The target is a carrier domain-containing protein from Syntrophaceae.

Target sequence: MNETILTTIKGGIMDLFPDVGKIPITPQMRLGDIPDYDSMAAVNLQVFLEERFPLKVSLDMLTEDMTLGELIEYIGRYVKNN

Starting nanobody, numbered sequentially along the chain: QVQLQESGGGLVQPGGSLRLSCAASGSIISDRPVGWYRQAPGKQRELVAAILTERMINYADSVKGRFTISRDNAKNTVYLQMNSLKPEDTAVYYCTALDLPYRKFYWGQGTQVTVSS

Folding the sequences together gives this model.
């Protein structure tokens, strides 16, 4: 697990979703575990990720079932290859 | 600062139609994610319809085929056309816009929609 990517995403999630502080933010957390996660929330997360990392993130990828660990692996592969 | 004002709510019989409008002032919303939420008494607020990008529109399953979201960029206004209304559509409807890159939601005051005989 890339600790820098994890730390960045944790900070963003806590900023975007203040109520998430009531649950553990771990690689096993699903995006759907975030309180009130919906498609407008997914756009907000997409913009955050694209601002912090040199990649494009599809809204189709940011489903309720995606785990934080899967997202981090996706970002890690892009950063390494680019 | 964006200000959003909803209109077009009211009382309607089941099967009827209403068109909600959300006029924005203070900033242009034509390139922002915009949406309609609703909240019935004692229930959680839920997303009904959203324009996420120019090509991506999302609807709650309960309103697909009956509701249509659109926007008129010249009027800085978002619409929700509601057809085939049912009693379970009764709620206060709120317009919202996502102000990127600041990641803030702006909300209107809400408009009441009541579907009843």
């Amino acid at each position: 697990m890339n600790e820098t990517i994890l730390t960045t995403i944790k900070g963003g999630i806590m900023d975007l979703f203040p109520d998430v502080g009531k649950i553990p933010i771990t690689p096993q957390m699903r995006l759907g575990d975030i309180p009130d996660y919906d498609s407008m929330a997914a756009v907000n997360l997409q913009v955050f990720l694209e601002e912090r990392f040199p990649l494009k993130v599809s809204l189709d990828m940011l489903t309720e079932d995606m785990t934080l660990g899967e997202l981090i692996e996706y970002i890690g592969r892009y950063v390494k290859n680019n | 600062q964006v200000q959003l004002q909803e209109s077009g709510g009211g009382l309607v019989q089941p099967g009827g139609s209403l068109r909600l409008s959300c006029a924005a002032s203070g900033s242009i919303i034509s390139d922002r994610p915009v949406g309609w939420y609703r909240q019935a008494p004692g229930k959680q607020r839920e997303l009904v319809a959203a324009i996420l990008t120019e090509r991506m529109i999302n609807y709650a399953d309960s309103v697909k085929g009956r509701f249509t979201i659109s926007r008129d960029n010249a009027k800085n206004t978002v619409y929700l056309q509601m057809n085939s209304l049912k009693p379970e559509d009764t709620a206060v409807y709120y317009c919202t816009a996502l102000d990127l890159p600041y990641r803030k939601f702006y909300w209107g005051q809400g408009t009441q929609v009541t579907v009843s005989s």

Every structure and binding outcome here comes from computation, not experiment.

## Mutant 1

Binder P33 in CDR1 rests on target M40 and V43. In CDR3, L98 touches target N44, while R103 forms salt bridges with target D15 and E51 and contacts L16 and N44. P to Y at position 33, L to R at 98 and R to G at 103: keep or toss?

Prediction: Toss; binding worsens.

No reliable pose emerges. Added bulk or lost salt bridges could be responsible, but the mutations cannot be separated.

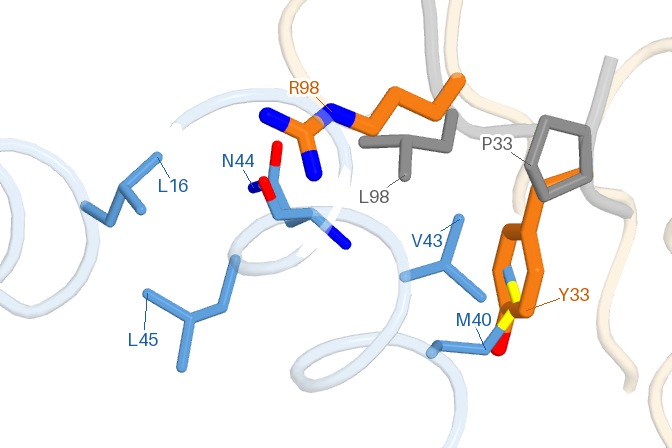
P to Y at 33 and L to R at 98, overlaid on the parent's pose near target M40, V43 and N44, with old side chains gray, new ones orange and target residues blue. Only one of the repeated predictions is pictured each time, with dashes for its possible hydrogen bonds; the discussion ignores those that don't recur across predictions.

## Mutant 2

Binder M56 in CDR2 lies against target L59. Does M to L at position 56 strengthen binding?

Prediction: No, binding stays about the same.

The shorter leucine only grazes L59, suggesting that this contact contributes little.

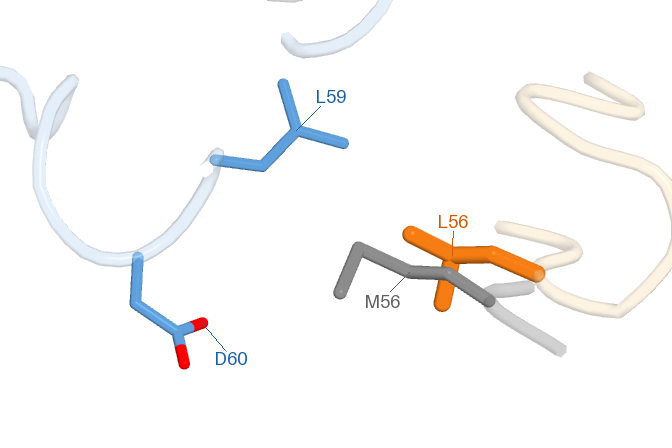
M to L at 56, beside target L59 and D60.

## Mutant 3

Binder R103 pairs with target D15 and E51 and touches L16 and N44. What affinity change is expected from R to L at position 103?

Prediction: A decrease.

The pose becomes uncertain. Leucine offers nonpolar surface but no hydrogen bonds, which probably leaves the target's polar groups without a partner.

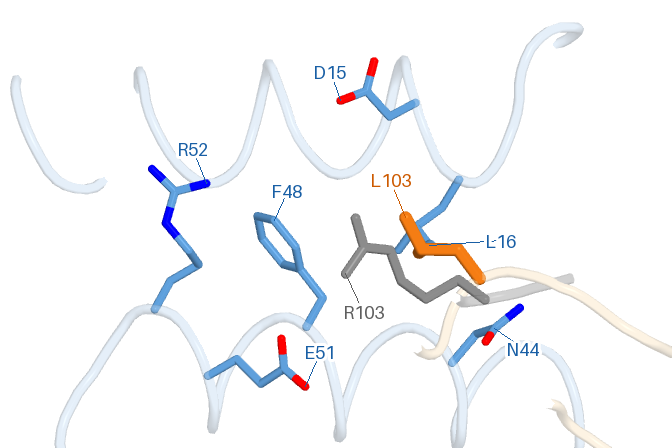
R to L at 103, among target D15, L16, N44 and E51.

## Mutant 4

Binder L52 in CDR2 covers target S39, M40, V43 and L59; L98 meets target N44, and F105 in CDR3 meets M40. With L to Y at position 52, L to D at 98 and F to Y at 105, is binding increased, decreased or unchanged?

Prediction: Decreased.

The complex is not confidently modelled. Crowding at 52 or burying a charge at 98 are possible causes, neither isolated here.

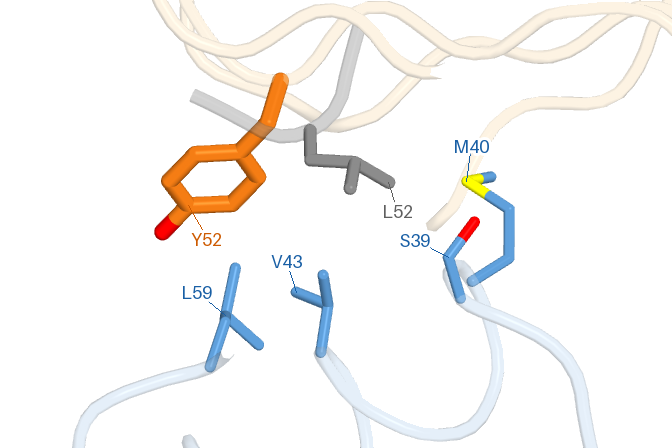
L to Y at 52, overlaid on the parent's pose near target S39, M40, V43 and L59.

## Mutant 5

Binder N58 in CDR2 touches and hydrogen-bonds to target S39. How does N to D at position 58 affect binding?

Prediction: Favourably; binding improves.

Aspartate keeps the same contacts, and binder R103 gains packing against target V47. A charged carboxylate may accept the serine's hydrogen bond more strongly than an amide does. This mutant becomes the parent.

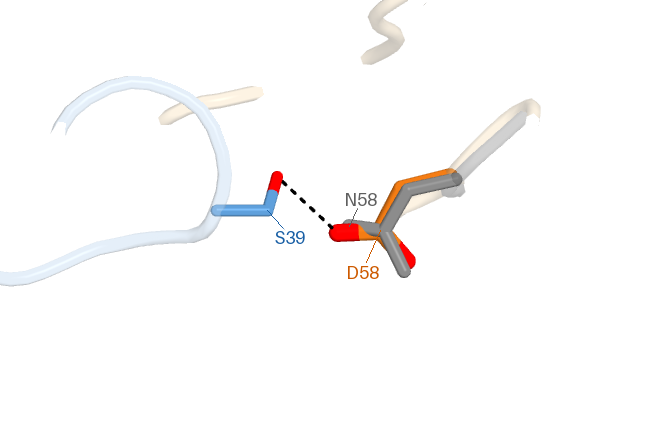
N to D at 58, beside target S39.

## Mutant 6

Binder P101 in CDR3 just brushes target E51. P to E at position 101: keep or toss?

Prediction: Either; binding is essentially unaffected.

Glutamate makes no lasting target contact and probably faces solvent. The parent is retained.

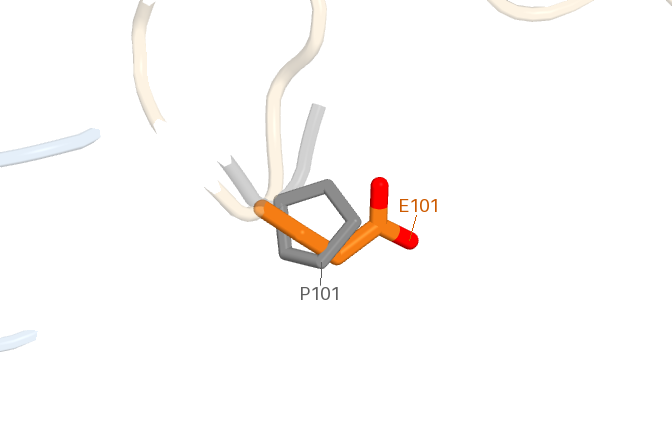
P to E at 101, with no target residue near enough to draw.

## Mutant 7

Binder L98 leans on target N44. Does L to V at position 98 strengthen binding?

Prediction: No, binding gets weaker.

No dependable pose is found. Valine is shorter and branches nearer the backbone, so it may fail to fill the space against the target's helix.

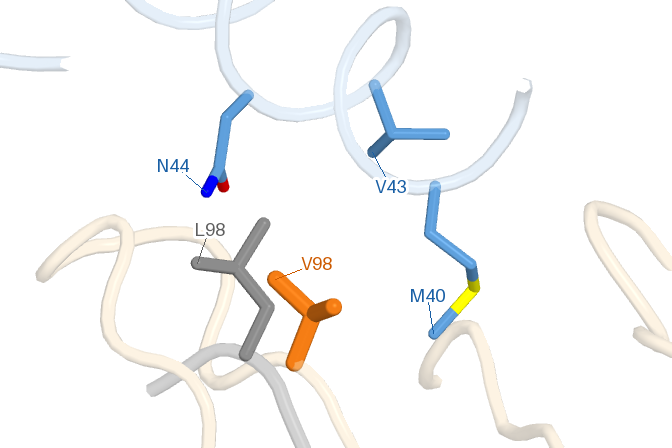
L to V at 98, near target M40, V43 and N44.

## Mutant 8

Binder F105 sits against target M40. What affinity change is expected from F to Y at position 105?

Prediction: None to speak of.

The ring still meets M40, though binder R103 loses its contact with target V47. The added hydroxyl seems tolerated but unhelpful, and F105 stays.

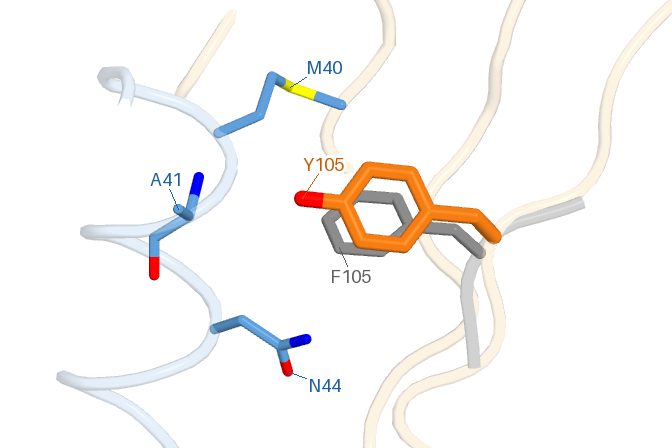
F to Y at 105, near target M40, A41 and N44.

## Mutant 9

In the current parent, binder R103 lies across target L16, V47 and F48 and salt-bridges to E51, close to the target's positive R52. Does R to Y at position 103 leave binding increased, decreased or unchanged?

Prediction: About unchanged.

Tyrosine covers the same nonpolar patch, hydrogen-bonds to E51 and makes a backbone hydrogen bond with target N44. A positive charge appears dispensable if packing and polar bonding both survive. The parent stands.

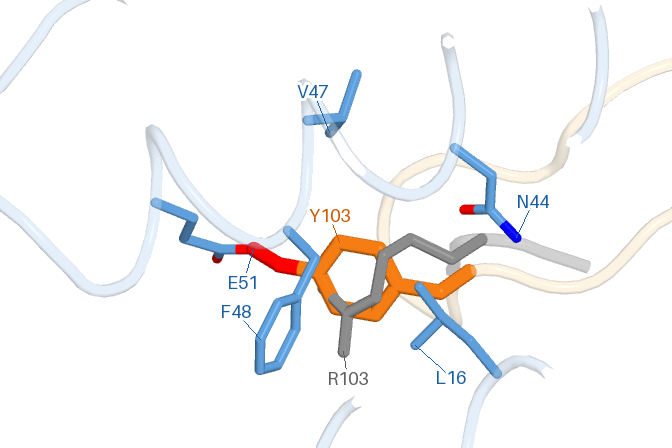
R to Y at 103, among target L16, N44, V47, F48 and E51.

## Mutant 10

Binder P33 and L52 both contact target M40 and V43, with L52 also reaching S39 and L59; G35 in CDR1 skims M40. How do P to V at position 33, G to L at 35 and L to Y at 52 affect binding?

Prediction: Very unfavourably; binding suffers greatly.

The pose cannot be trusted. All these side chains grow around M40, so crowding is plausible.

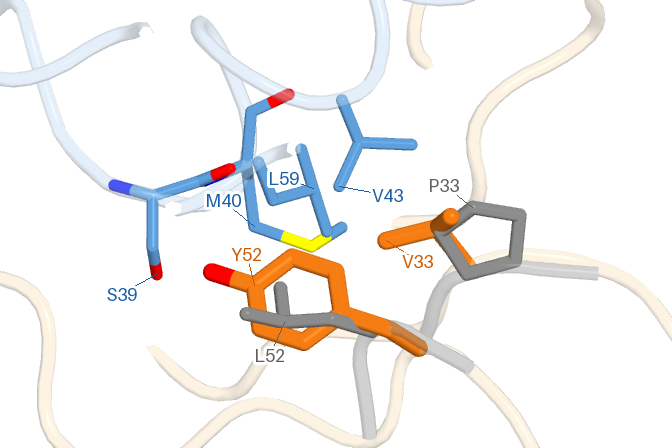
L to Y at 52 and P to V at 33, overlaid on the parent's pose near target M40 and V43.

## Mutant 11

Binder P33 touches target M40 and V43, neighbouring V34 grazes M40, and R103 spans target L16, V47, F48 and E51. P to F at position 33, V to I at 34 and R to D at 103: keep or toss?

Prediction: Toss; binding worsens sharply.

No convincing complex forms in the model. Aspartate could repel E51 and phenylalanine could crowd M40, but their shares are unknown.

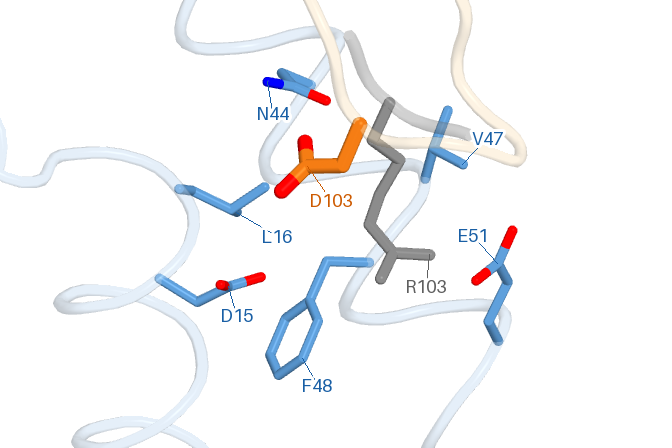
R to D at 103, overlaid on the parent's pose near target D15, V47, F48 and E51.

## Mutant 12

Binder P33 nestles against target M40 and V43. Does P to L at position 33 strengthen binding?

Prediction: No, binding gets much weaker.

This mutation alone leaves the pose unresolved. Proline is compact and restrains the backbone; leucine may disturb both the fit and the loop's shape.

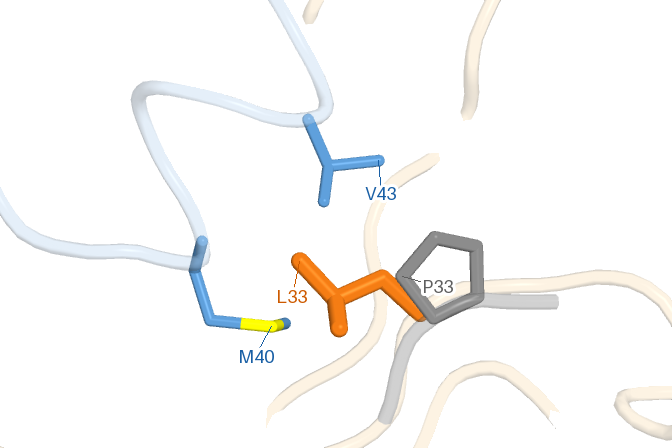
P to L at 33, overlaid on the parent's pose near target M40 and V43.

## Mutant 13

Binder G35 lightly touches target M40, while L52 and F105 pack against it, L52 also meeting S39, V43 and L59. What affinity change is expected from G to Y at position 35, L to F at 52 and F to M at 105?

Prediction: A large decrease.

Again the pose is unreliable. The new rings may take space that M40 needs, though no single mutation can be blamed.

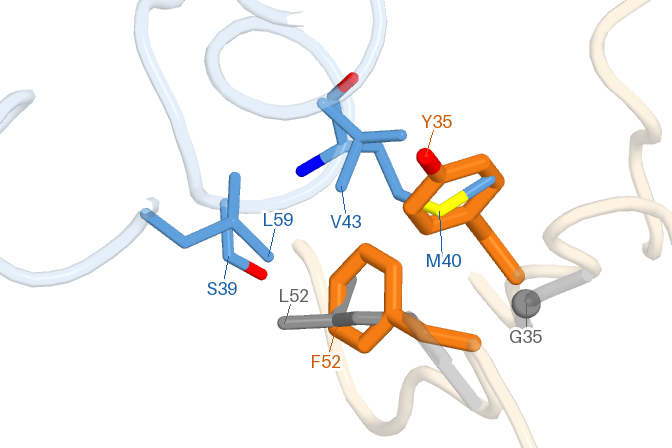
L to F at 52 and G to Y at 35, overlaid on the parent's pose near target S39, M40 and V43.

## Mutant 14

In the binder's CDR2, T53 brushes target L59 and M56 rests on it; L98 contacts target N44. With T to K at position 53, M to N at 56 and L to H at 98, is binding increased, decreased or unchanged?

Prediction: Decreased.

The model settles on no clear pose. Losing L98 is a reasonable suspect, given mutant 7, but the more polar residues near L59 may also matter.

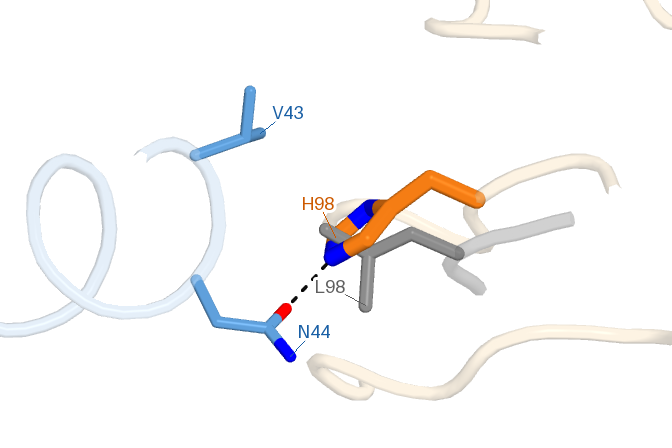
L to H at 98, near target V43 and N44.

## Mutant 15

Binder V34 grazes target M40, A50 in CDR2 packs against it, and R103 meets target L16, V47, F48 and E51. How do V to R at position 34, A to G at 50 and R to K at 103 affect binding?

Prediction: Very unfavourably; binding suffers badly.

Confidence in the pose is lost although 103 stays positive. Position 34 usually points into a nanobody's core, where arginine would fit poorly, and glycine removes a methyl from beside M40. The cause remains open.

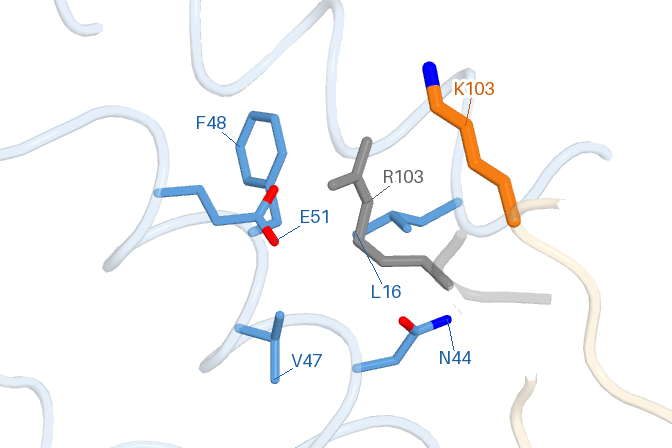
R to K at 103, overlaid on the parent's pose near target L16, V47, F48 and E51.

## Mutant 16

Binder R103 covers target L16, V47 and F48, pairing with E51 near target R52. R to H at position 103: keep or toss?

Prediction: Keep; binding improves.

Histidine preserves the nonpolar contacts, adds packing on target N44, and hydrogen-bonds to both N44 and E51. Its mostly neutral ring probably avoids repulsion from R52, and may fit more snugly than tyrosine's. This is the new parent.

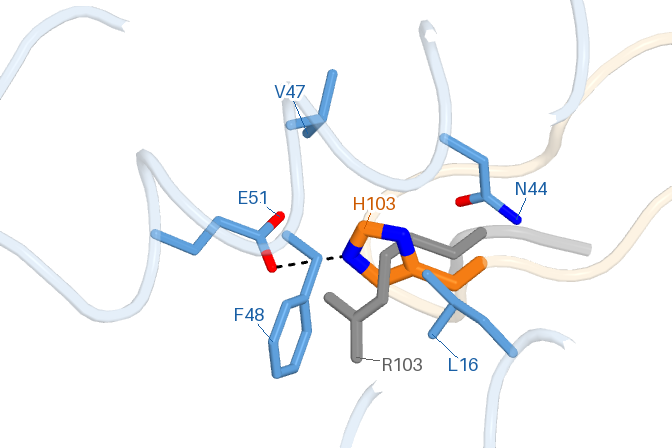
R to H at 103, among target L16, N44, V47, F48 and E51.

## Mutant 17

Binder R32 in CDR1 has no stable target contact, M56 lies on target L59, and P101 skims target E51. Do R to W at position 32, M to L at 56 and P to R at 101 strengthen binding?

Prediction: Yes, they strengthen binding.

Neither W32 nor R101 holds a contact, and L56 only brushes L59. Binder L100 gains target V43, while P33 loses V43 and L52 loses L59. These shifts do not explain the gain, and no mutation can take the credit. All three pass into the new parent.

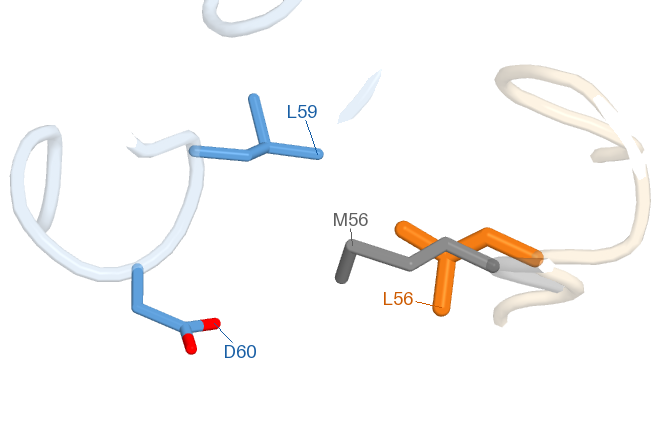
M to L at 56, beside target L59 and D60.

## Mutant 18

Binder G35 makes only glancing contact with target M40. What affinity change is expected from G to L at position 35?

Prediction: A large decrease.

No credible pose remains. Glycine's lack of a side chain probably leaves room for M40, which fits the losses in mutants 10 and 13.

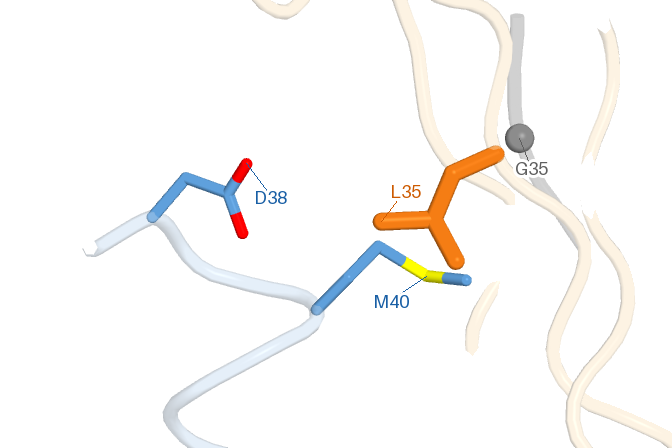
G to L at 35, overlaid on the parent's pose near target D38 and M40.

## Mutant 19

Binder L100 in CDR3 contacts target V43 and V47. Does L to A at position 100 leave binding increased, decreased or unchanged?

Prediction: Essentially unchanged.

Alanine still touches V47, and binder P33 regains V43, perhaps compensating. The parent keeps L100.

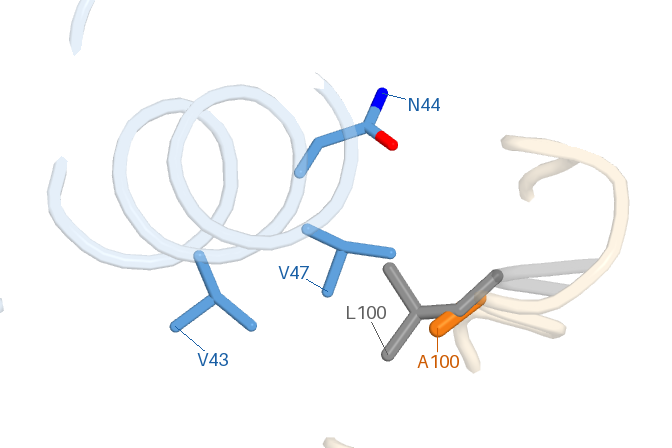
L to A at 100, near target V43, N44 and V47.

## What the target wants

The best design is mutant 17, confidently modelled and predicted to bind far better than the start. It carries W32, L56, D58, R101 and H103.

Final sequence: QVQLQESGGGLVQPGGSLRLSCAASGSIISDWPVGWYRQAPGKQRELVAAILTERLIDYADSVKGRFTISRDNAKNTVYLQMNSLKPEDTAVYYCTALDLRYHKFYWGQGTQVTVSS

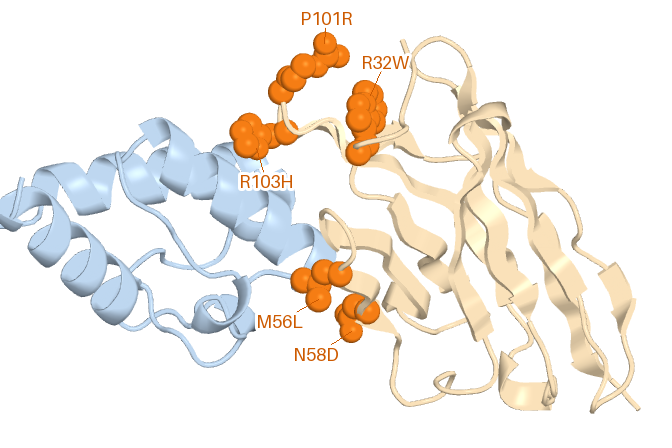
The final complex, target pale blue and binder pale orange, with side chains changed from the start as orange spheres.

The predictions favor a close-fitting nonpolar pocket for target M40, lined by binder P33, L47, A50, L52 and F105, with G35 leaving space. Beside it, binder Y37 hydrogen-bonds to target D38, and aspartate is preferred over asparagine at 58 for target S39. Y37 and L47 were never varied.

Further along the target's helix, the predictions favor leucine at binder position 98 against target N44. Position 103 needs to pack on target L16, V47 and F48 while bonding to E51, and histidine does best. Binder positions 56, 100, 101 and 105 accept some change.

The predictions argue against larger residues at 33 or 35, a shorter one at 98, and a purely nonpolar one at 103. Aromatics at 52 also look risky, though they appear only alongside other mutations.